User: The target is a Rieske domain-containing protein from a Deltaproteobacteria bacterium.

Target sequence: MTARTLGLLISLSLFVAADSAHASGTSALAQELTRSQQVNKRVVNVWWLPLEYWLAAAQELKKPAQEIDDVRKLFRYYLIIAVLDARVLDDGKLEPATHAEIGPHLQIRRNGKPVEILRDVDPRVARRVGELSYLLKTSLSMLGVGLRIFFLPNIDDDGRPLLQGASRGLLTIRYAPGEDEDAFEYVWHAPLTAVAGPQTCPDGGESLEAHWAYCPWHGIKLRGE

Starting minibinder: MDDELERELMRKLRAARREAEERFRRNGGATADVLVEIFFFVLEQLFKSFFRTYDRFRRRRRR

Predicted starting complex, target first:
């Protein structure tokens, strides 16, 4: 094996390892968007699913630009969240919470203001969600039924988005799953680092989260453009 | 052993994806295929994430 052959193999391995270490676009974004809680045999995951995530998924699936644009046009109107709340039974099986146990007990704030879950969405979205729900129920049984996706309004009167993964913003979800006074609170600060890219500390060159106002090592105010 | 539930769920999700694609193909829904593919891609990531949470719960639980 020549030195050139060894160099190519090393470069290929480093390139693949670097991609794996950084995770592909949707995986890194999904990790940043996930919030989880484990209390008293209950496992709860909550996700914010911004437009950027749906577009990244379409891009990773290598969909043509027109199909990506169709997704953009259809989903740009919505703030989308997902919840899976399940009890772990003594035998290890999962018993998901019902629709009535989740939706009415969510309090969602977009940029500090309360926002209500929509009863109705675009018919093309509603039809596809309904067909997918049916297939999930028949294929995944209780877990398929237990994953709840909620749509909330996300545009102002001029048709502009109110909360975006790429721009300054705040999403807060308070979830009180039962009679217990204790509630779970989940917070996302935008811009998301997986969307906007990290910031760089002007003093030390450290890679910093996109939404931070200050470098935690040097106390320097970051550019909040 | 810890991965057994995740592997079973992923198999079921892939089977559901194949069934969805076949049903939409039979019904002539090319646009629905795109949204179905994207939805199932996202769902796989969400369920993988949930099982990581569940696995952490199982490892920490005291019987």
């Amino acid at each position: 094996m020549t030195a050139r052959t060894l160099g190519l193999l090393i470069s290929l391995s480093l390139f693949v390892a670097a991609d794996s270490a950084h995770a592909s676009g949707t995986s890194a974004l999904a990790q940043e968007l996930t919030r989880s809680q484990q209390v008293n045999k209950r496992v709860v995951n909550v996700w914010w699913l911004p437009l950027e995530y749906w577009l990244a998924a379409a891009q990773e699936l290598k969909k043509p630009a027109q199909e990506i644009d169709d997704v953009r046009k259809l989903f740009r109107y919505y703030l989308i969240i997902a919840v899976l709340d399940a009890r772990v039974l003594d035998d290890g099986k999962l018993e998901p919470a019902t629709h009535a146990e989740i939706g009415p007990h969510l309090q969602i704030r977009r940029n500090g203001k309360p926002v209500e879950i929509l009863r109705d969405v675009d018919p093309r979205v509603a039809r596809r969600v309904g067909e997918l729900s049916y297939l999930l129920k028949t294929s995944l049984s209780m877990l398929g039924v237990g994953l709840r996706i909620f749509f909330l309004p996300n545009i102002d009167d001029d048709g502009r988005p109110l909360l975006q993964g790429a721009s300054r913003g705040l999403l807060t979800i308070r979830y009180a799953p039962g009679e217990d006074e204790d509630a779970f609170e989940y917070v996302w600060h935008a811009p998301l680092t997986a969307v906007a890219g990290p910031q760089t500390c002007p003093d030390g060159g450290e890679s910093l989260e996109a939404h931070w106002a200050y470098c935690p090592w040097h106390g320097i105010k970051l550019r909040g453009e | 052993m810890d991965d057994e539930l995740e592997r079973e769920l992923m198999r079921k999700l892939r089977a559901a994806r194949r069934e969805a694609e076949e049903r939409f193909r039979r019904n002539g829904g090319a646009t629905a295929d795109v949204l179905v593919e994207i939805f199932f891609f996202v769902l796989e990531q969400l369920f993988k994430s949930f099982f990581r949470t569940y696995d952490r719960f199982r490892r920490r639980r005291r019987r």

All structures and binding effects discussed here are computed, not measured.

The first candidate is V34T. Binder Val34, in the second helix, rests against target Glu67. What happens?

Advisor: Predicted affinity rises, and this becomes the parent. Thr34 hydrogen-bonds to target Glu67 and also contacts Lys63. Threonine keeps valine's branched shape but adds a hydroxyl, which probably suits these charged neighbors better.

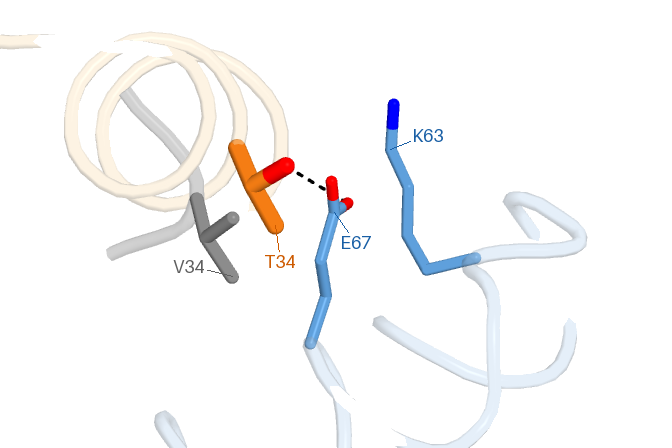
V34T beside target Lys63 and Glu67, with the old side chain gray, the new one orange and target residues blue. In every panel, a dashed line is a polar contact in that particular model; the text follows the consensus of the predictions, so the two can differ.

User: What about L9Y+T31E+F57Y? Binder Leu9, in the first helix, touches target Val145, and loop residue Thr31 hydrogen-bonds to target Asp70. Binder Phe57 lies against target Gln38, Lys41, Val43 and Val88.

Advisor: This is a better predicted binder, so all three changes carry forward. Tyr57 keeps the same partners, and its hydroxyl may suit that partly polar patch. Tyr9 only grazes target Leu94, and Glu31 loses the hydrogen bond. These contacts don't clearly explain the gain.

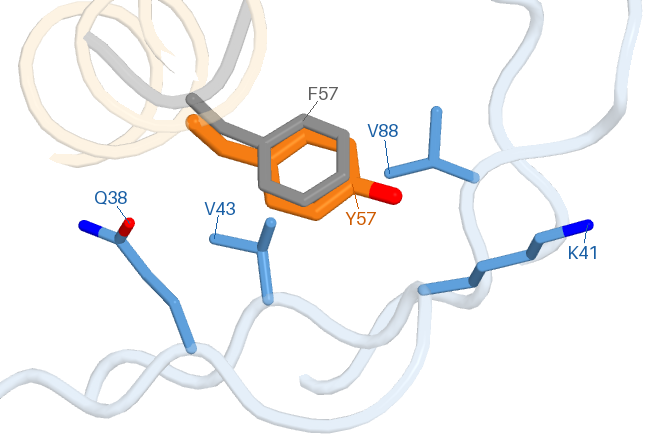
F57Y with target Gln38, Lys41, Val43 and Val88.

User: Next is L35I+F41A+T53S. Binder Leu35 contacts target Phe75 and Arg128, while binder Phe41 covers target Thr26, Ala57, Glu60 and Leu61. Binder Thr53 meets target Ser36, Gln38 and Val43 and hydrogen-bonds to Asn45.

Advisor: Predicted affinity is about level, and the parent stays. Ile35 trades target Phe75 for Leu74, Ser53 hydrogen-bonds to target Ser36 and Asn45, and Ala41 just brushes target Leu61. The Phe41 ring may be less important than it looks, although the other changes could mask its loss.

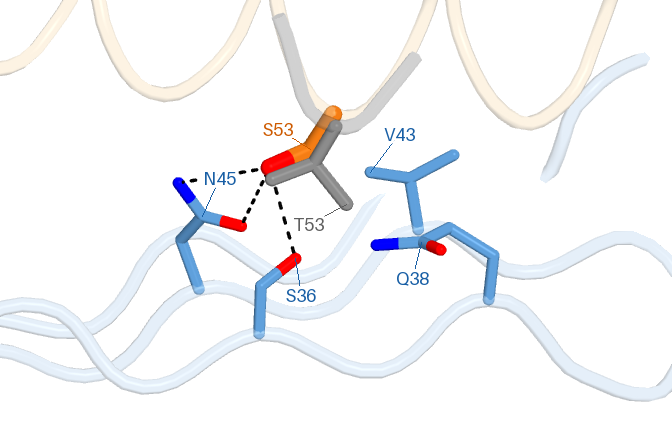
T53S with target Ser36, Gln38, Val43 and Asn45.

User: And Y9K+S49Y+F51T? Binder Tyr9 grazes target Leu94, which binder Phe51 sits against. Binder Ser49 hydrogen-bonds to target Thr34 and touches Trp47.

Advisor: That makes a poorer predicted binder. Tyr49 lies against target Ala30, Gln31 and Thr34 without the hydrogen bond, Thr51 has no lasting contact, and Lys9 hardly reaches target Leu143. Losing the serine's bond or the ring at 51 could be responsible.

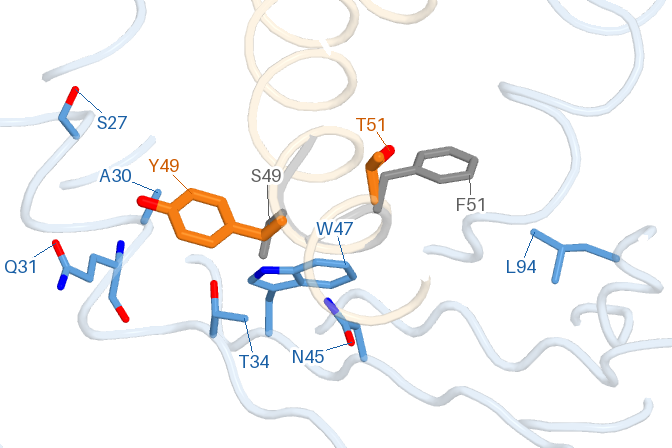
S49Y and F51T with target Ser27, Ala30, Gln31, Thr34, Asn45, Trp47 and Leu94.

User: How does A16S+R23L+L46K fare? Binder Ala16 has no stable contact, binder Arg23 touches target Leu135, and binder Leu46 nestles against target Trp47 and Leu49.

Advisor: Predicted affinity falls sharply, and the binder can no longer be placed reliably. The likeliest cause is Lys46, which would put a charge in a hydrophobic pocket, but the changes are not tested separately.

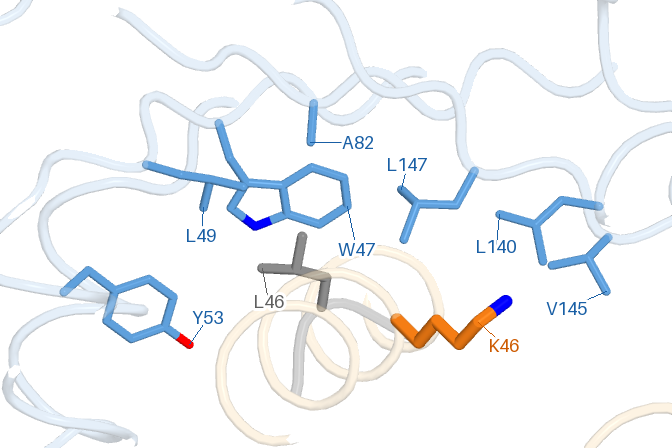
L46K, overlaid on the parent's pose, with target Trp47, Leu49, Tyr53, Ala82, Leu140, Val145 and Leu147.

User: Consider Y9F+K12F+S49V+F50V. Binder Tyr9 grazes target Leu94, binder Lys12 has no regular partner, and binder Ser49 meets target Thr34 and Trp47. Binder Phe50 sits on target Val43, Asn45 and Leu84.

Advisor: It is a far poorer predicted binder. Phe9 reaches target Leu143, and Phe12 skims target Ser139 and Leu140. Val49 cannot make the serine's hydrogen bond, while Val50 touches target Asn45 and Trp47 but loses Val43 and Leu84. Binder Phe47 and Phe51 also lose contacts, suggesting that the aromatic cluster loosens.

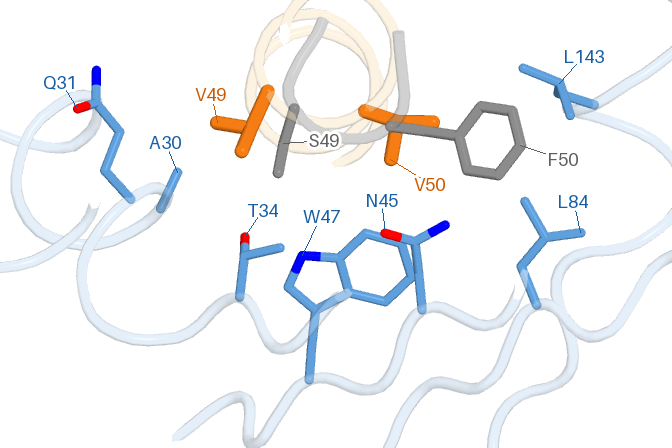
F50V and S49V with target Ala30, Gln31, Thr34, Asn45, Trp47, Leu84 and Leu143.

User: What does T53S do alone? Binder Thr53 contacts target Ser36, Gln38 and Val43 and hydrogen-bonds to Asn45.

Advisor: Predicted affinity holds steady, so the parent keeps threonine. Ser53 gives up some packing but hydrogen-bonds to target Ser36 as well as Asn45, plausibly an even trade.

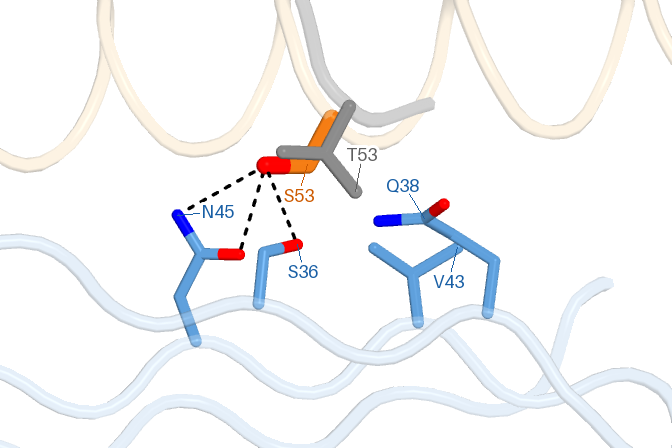
T53S beside target Ser36, Gln38, Val43 and Asn45.

User: And A32H? Binder Ala32, in the loop, only brushes target Arg128.

Advisor: The candidate is neither a better nor a poorer predicted binder, and it is not kept. His32 finds no consistent partner, so this position seems to lie outside the working interface.

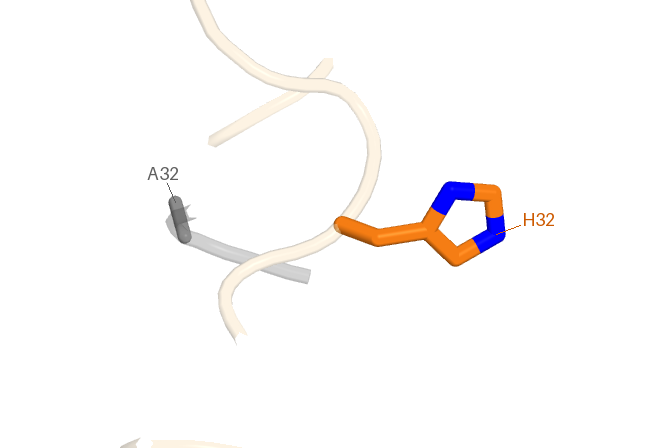
A32H, with the old binder overlaid on the new pose and no target residue near enough to draw.

User: Now F24A+I38V+L43M+R62S. Binder Phe24 leans on target Arg128 and Glu131, binder Ile38 on target Trp54 and Ala58, and binder Leu43 on target Leu136. Binder Arg62 has no stable contact.

Advisor: Predicted affinity rises, and this is the new parent. Val38 keeps both partners, while Met43 retains target Leu136 and adds Ile149. Neither Ala24 nor Ser62 engages the target. Flexible methionine may fill the hydrophobic space better, though no single change can be credited.

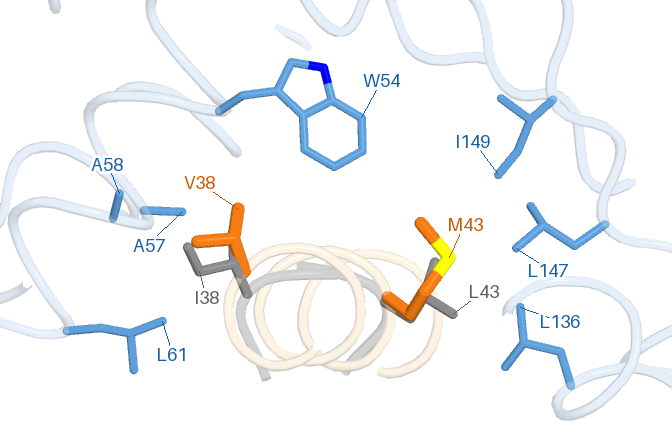
I38V and L43M with target Trp54, Ala57, Ala58, Leu61, Leu136, Leu147 and Ile149.

User: What about F50L, where binder Phe50 rests on target Val43, Asn45 and Leu84?

Advisor: On its own, this change gives a poorer predicted binder. Leu50 keeps target Asn45 and Leu84 but loses Val43, and binder Phe47 comes off target Leu84. Together with the earlier Val50 candidate, this suggests that the target's strands need a broad ring here, with hydrophobicity alone being insufficient.

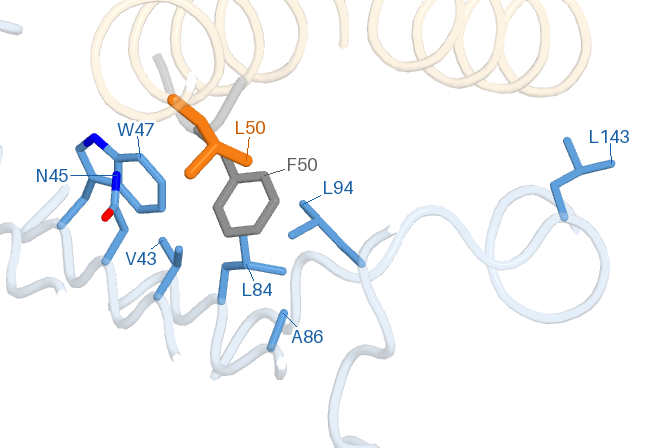
F50L with target Val43, Asn45, Trp47, Leu84, Ala86, Leu94 and Leu143.

User: How about V42I? Binder Val42 fits against target Tyr53 and Trp54.

Advisor: Predicted affinity is essentially unchanged, and valine stays. Ile42 keeps both aromatic partners and also reaches target Ala57. There is apparently room for the extra carbon, but little reward.

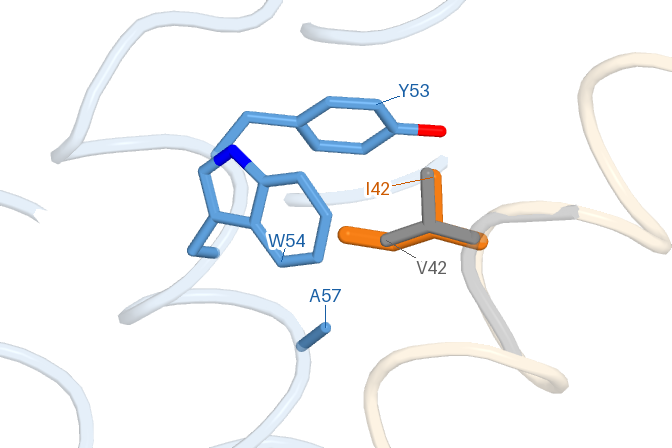
V42I with target Tyr53, Trp54 and Ala57.

User: T53S comes up again on the current parent. Binder Thr53 still meets target Ser36, Gln38, Val43 and Asn45.

Advisor: Once more predicted affinity stays level, and the parent stands. Ser53 hydrogen-bonds to target Ser36 and Asn45 as before, so either small hydroxyl side chain seems to serve.

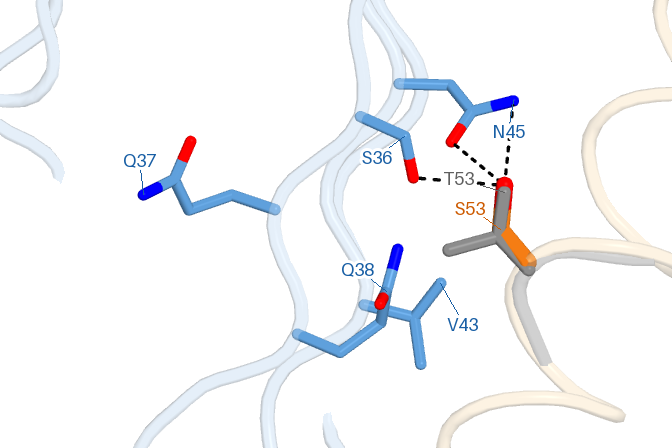
T53S with target Ser36, Gln37, Gln38, Val43 and Asn45.

User: What does R56E do? Binder Arg56 makes only glancing contact with target Ser36 and Gln38.

Advisor: It is a comparable predicted binder and is not adopted. Glu56 lies against target Gln38. Its neighbors are polar but uncharged, which may be why reversing the charge matters so little.

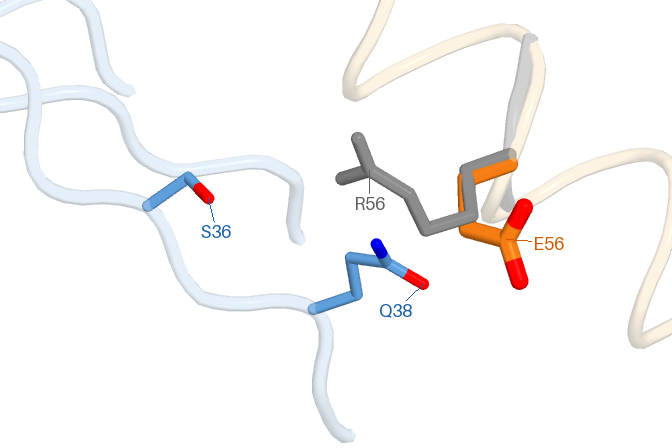
R56E with target Ser36 and Gln38.

User: Next is K12E+V42E+M43F. Binder Lys12 now touches target Ser139 and Leu140, binder Val42 meets target Tyr53 and Trp54, and binder Met43 meets target Leu136 and Ile149.

Advisor: Predicted affinity falls steeply, with no trustworthy bound arrangement. Glu42 would press a charge against aromatic rings that accept valine or isoleucine, and rigid Phe43 might crowd the methionine's space. Both explanations are inferences, and Glu12 may contribute too.

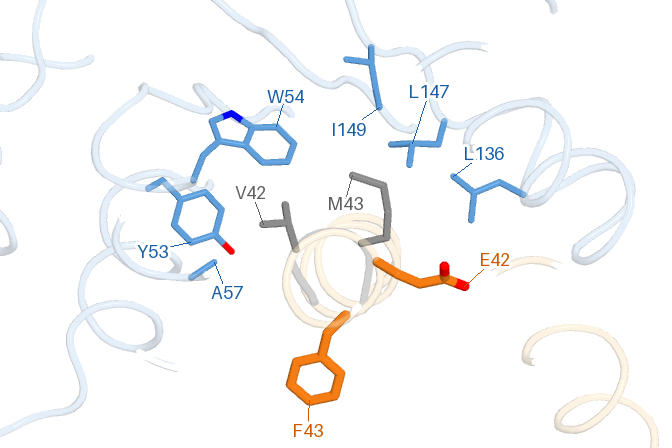
M43F and V42E, overlaid on the parent's pose, with target Tyr53, Trp54, Ala57, Leu136, Leu147 and Ile149.

User: And A16Y+T34H+F40L+R56L? Binder Ala16 skims target Leu135 and Ser139, while binder Thr34 touches target Lys63 and hydrogen-bonds to Glu67. Binder Phe40 contacts target Leu136, and binder Arg56 grazes target Ser36 and Gln38.

Advisor: The result is a much poorer predicted binder. His34 still touches target Glu67 but loses the hydrogen bond and Lys63. Leu40 shifts to target Leu132, Tyr16 settles against target Leu135 and Ser139, and Leu56 brushes target Gln38. Given the earlier gain from V34T, the lost bond probably matters, though the other changes may share the blame.

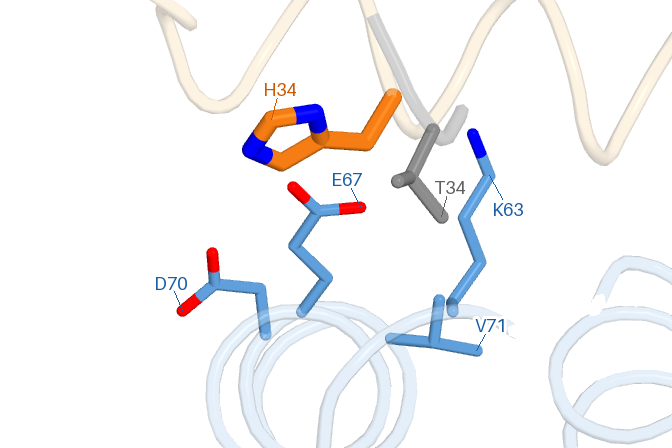
T34H with target Lys63, Glu67, Asp70 and Val71.

User: Which design is best overall?

Advisor: The parent carrying L9Y+F24A+T31E+V34T+I38V+L43M+F57Y+R62S is a far better predicted binder than the start, and its interface is modelled with confidence.

Final sequence: MDDELEREYMRKLRAARREAEERARRNGGAEADTLVEVFFFVMEQLFKSFFRTYDRYRRRRSR

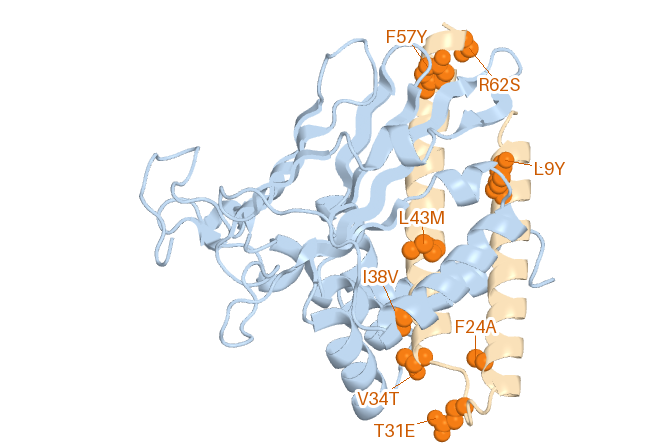
The whole final complex, with the target pale blue, the binder pale orange and side chains that differ from the start as orange spheres.

User: What does this target want from a binder?

Advisor: The predictions favor a long hydrophobic face on the binder's second helix. Binder Val38, Val42 and Leu46 cover the area around target Trp47, Tyr53 and Trp54, while binder Phe39, Phe40 and Met43 gather around target Leu136. Binder Phe47, Phe51 and Tyr54 add further contacts, though none is tested alone. Binder position 50 prefers phenylalanine's ring, 42 accepts valine or isoleucine, and 57 accommodates tyrosine.

Where the target is polar, small hydroxyl side chains are favored: threonine at binder 34 for target Glu67, and serine at 49 and threonine or serine at 53 near target Asn45. Binder positions 32 and 56 appear tolerant.

The predictions argue against shrinking binder Phe50. Less certainly, since these changes come in combinations, they also argue against charges at binder 42 or 46 and against giving up the hydrogen bonds at 34 and 49.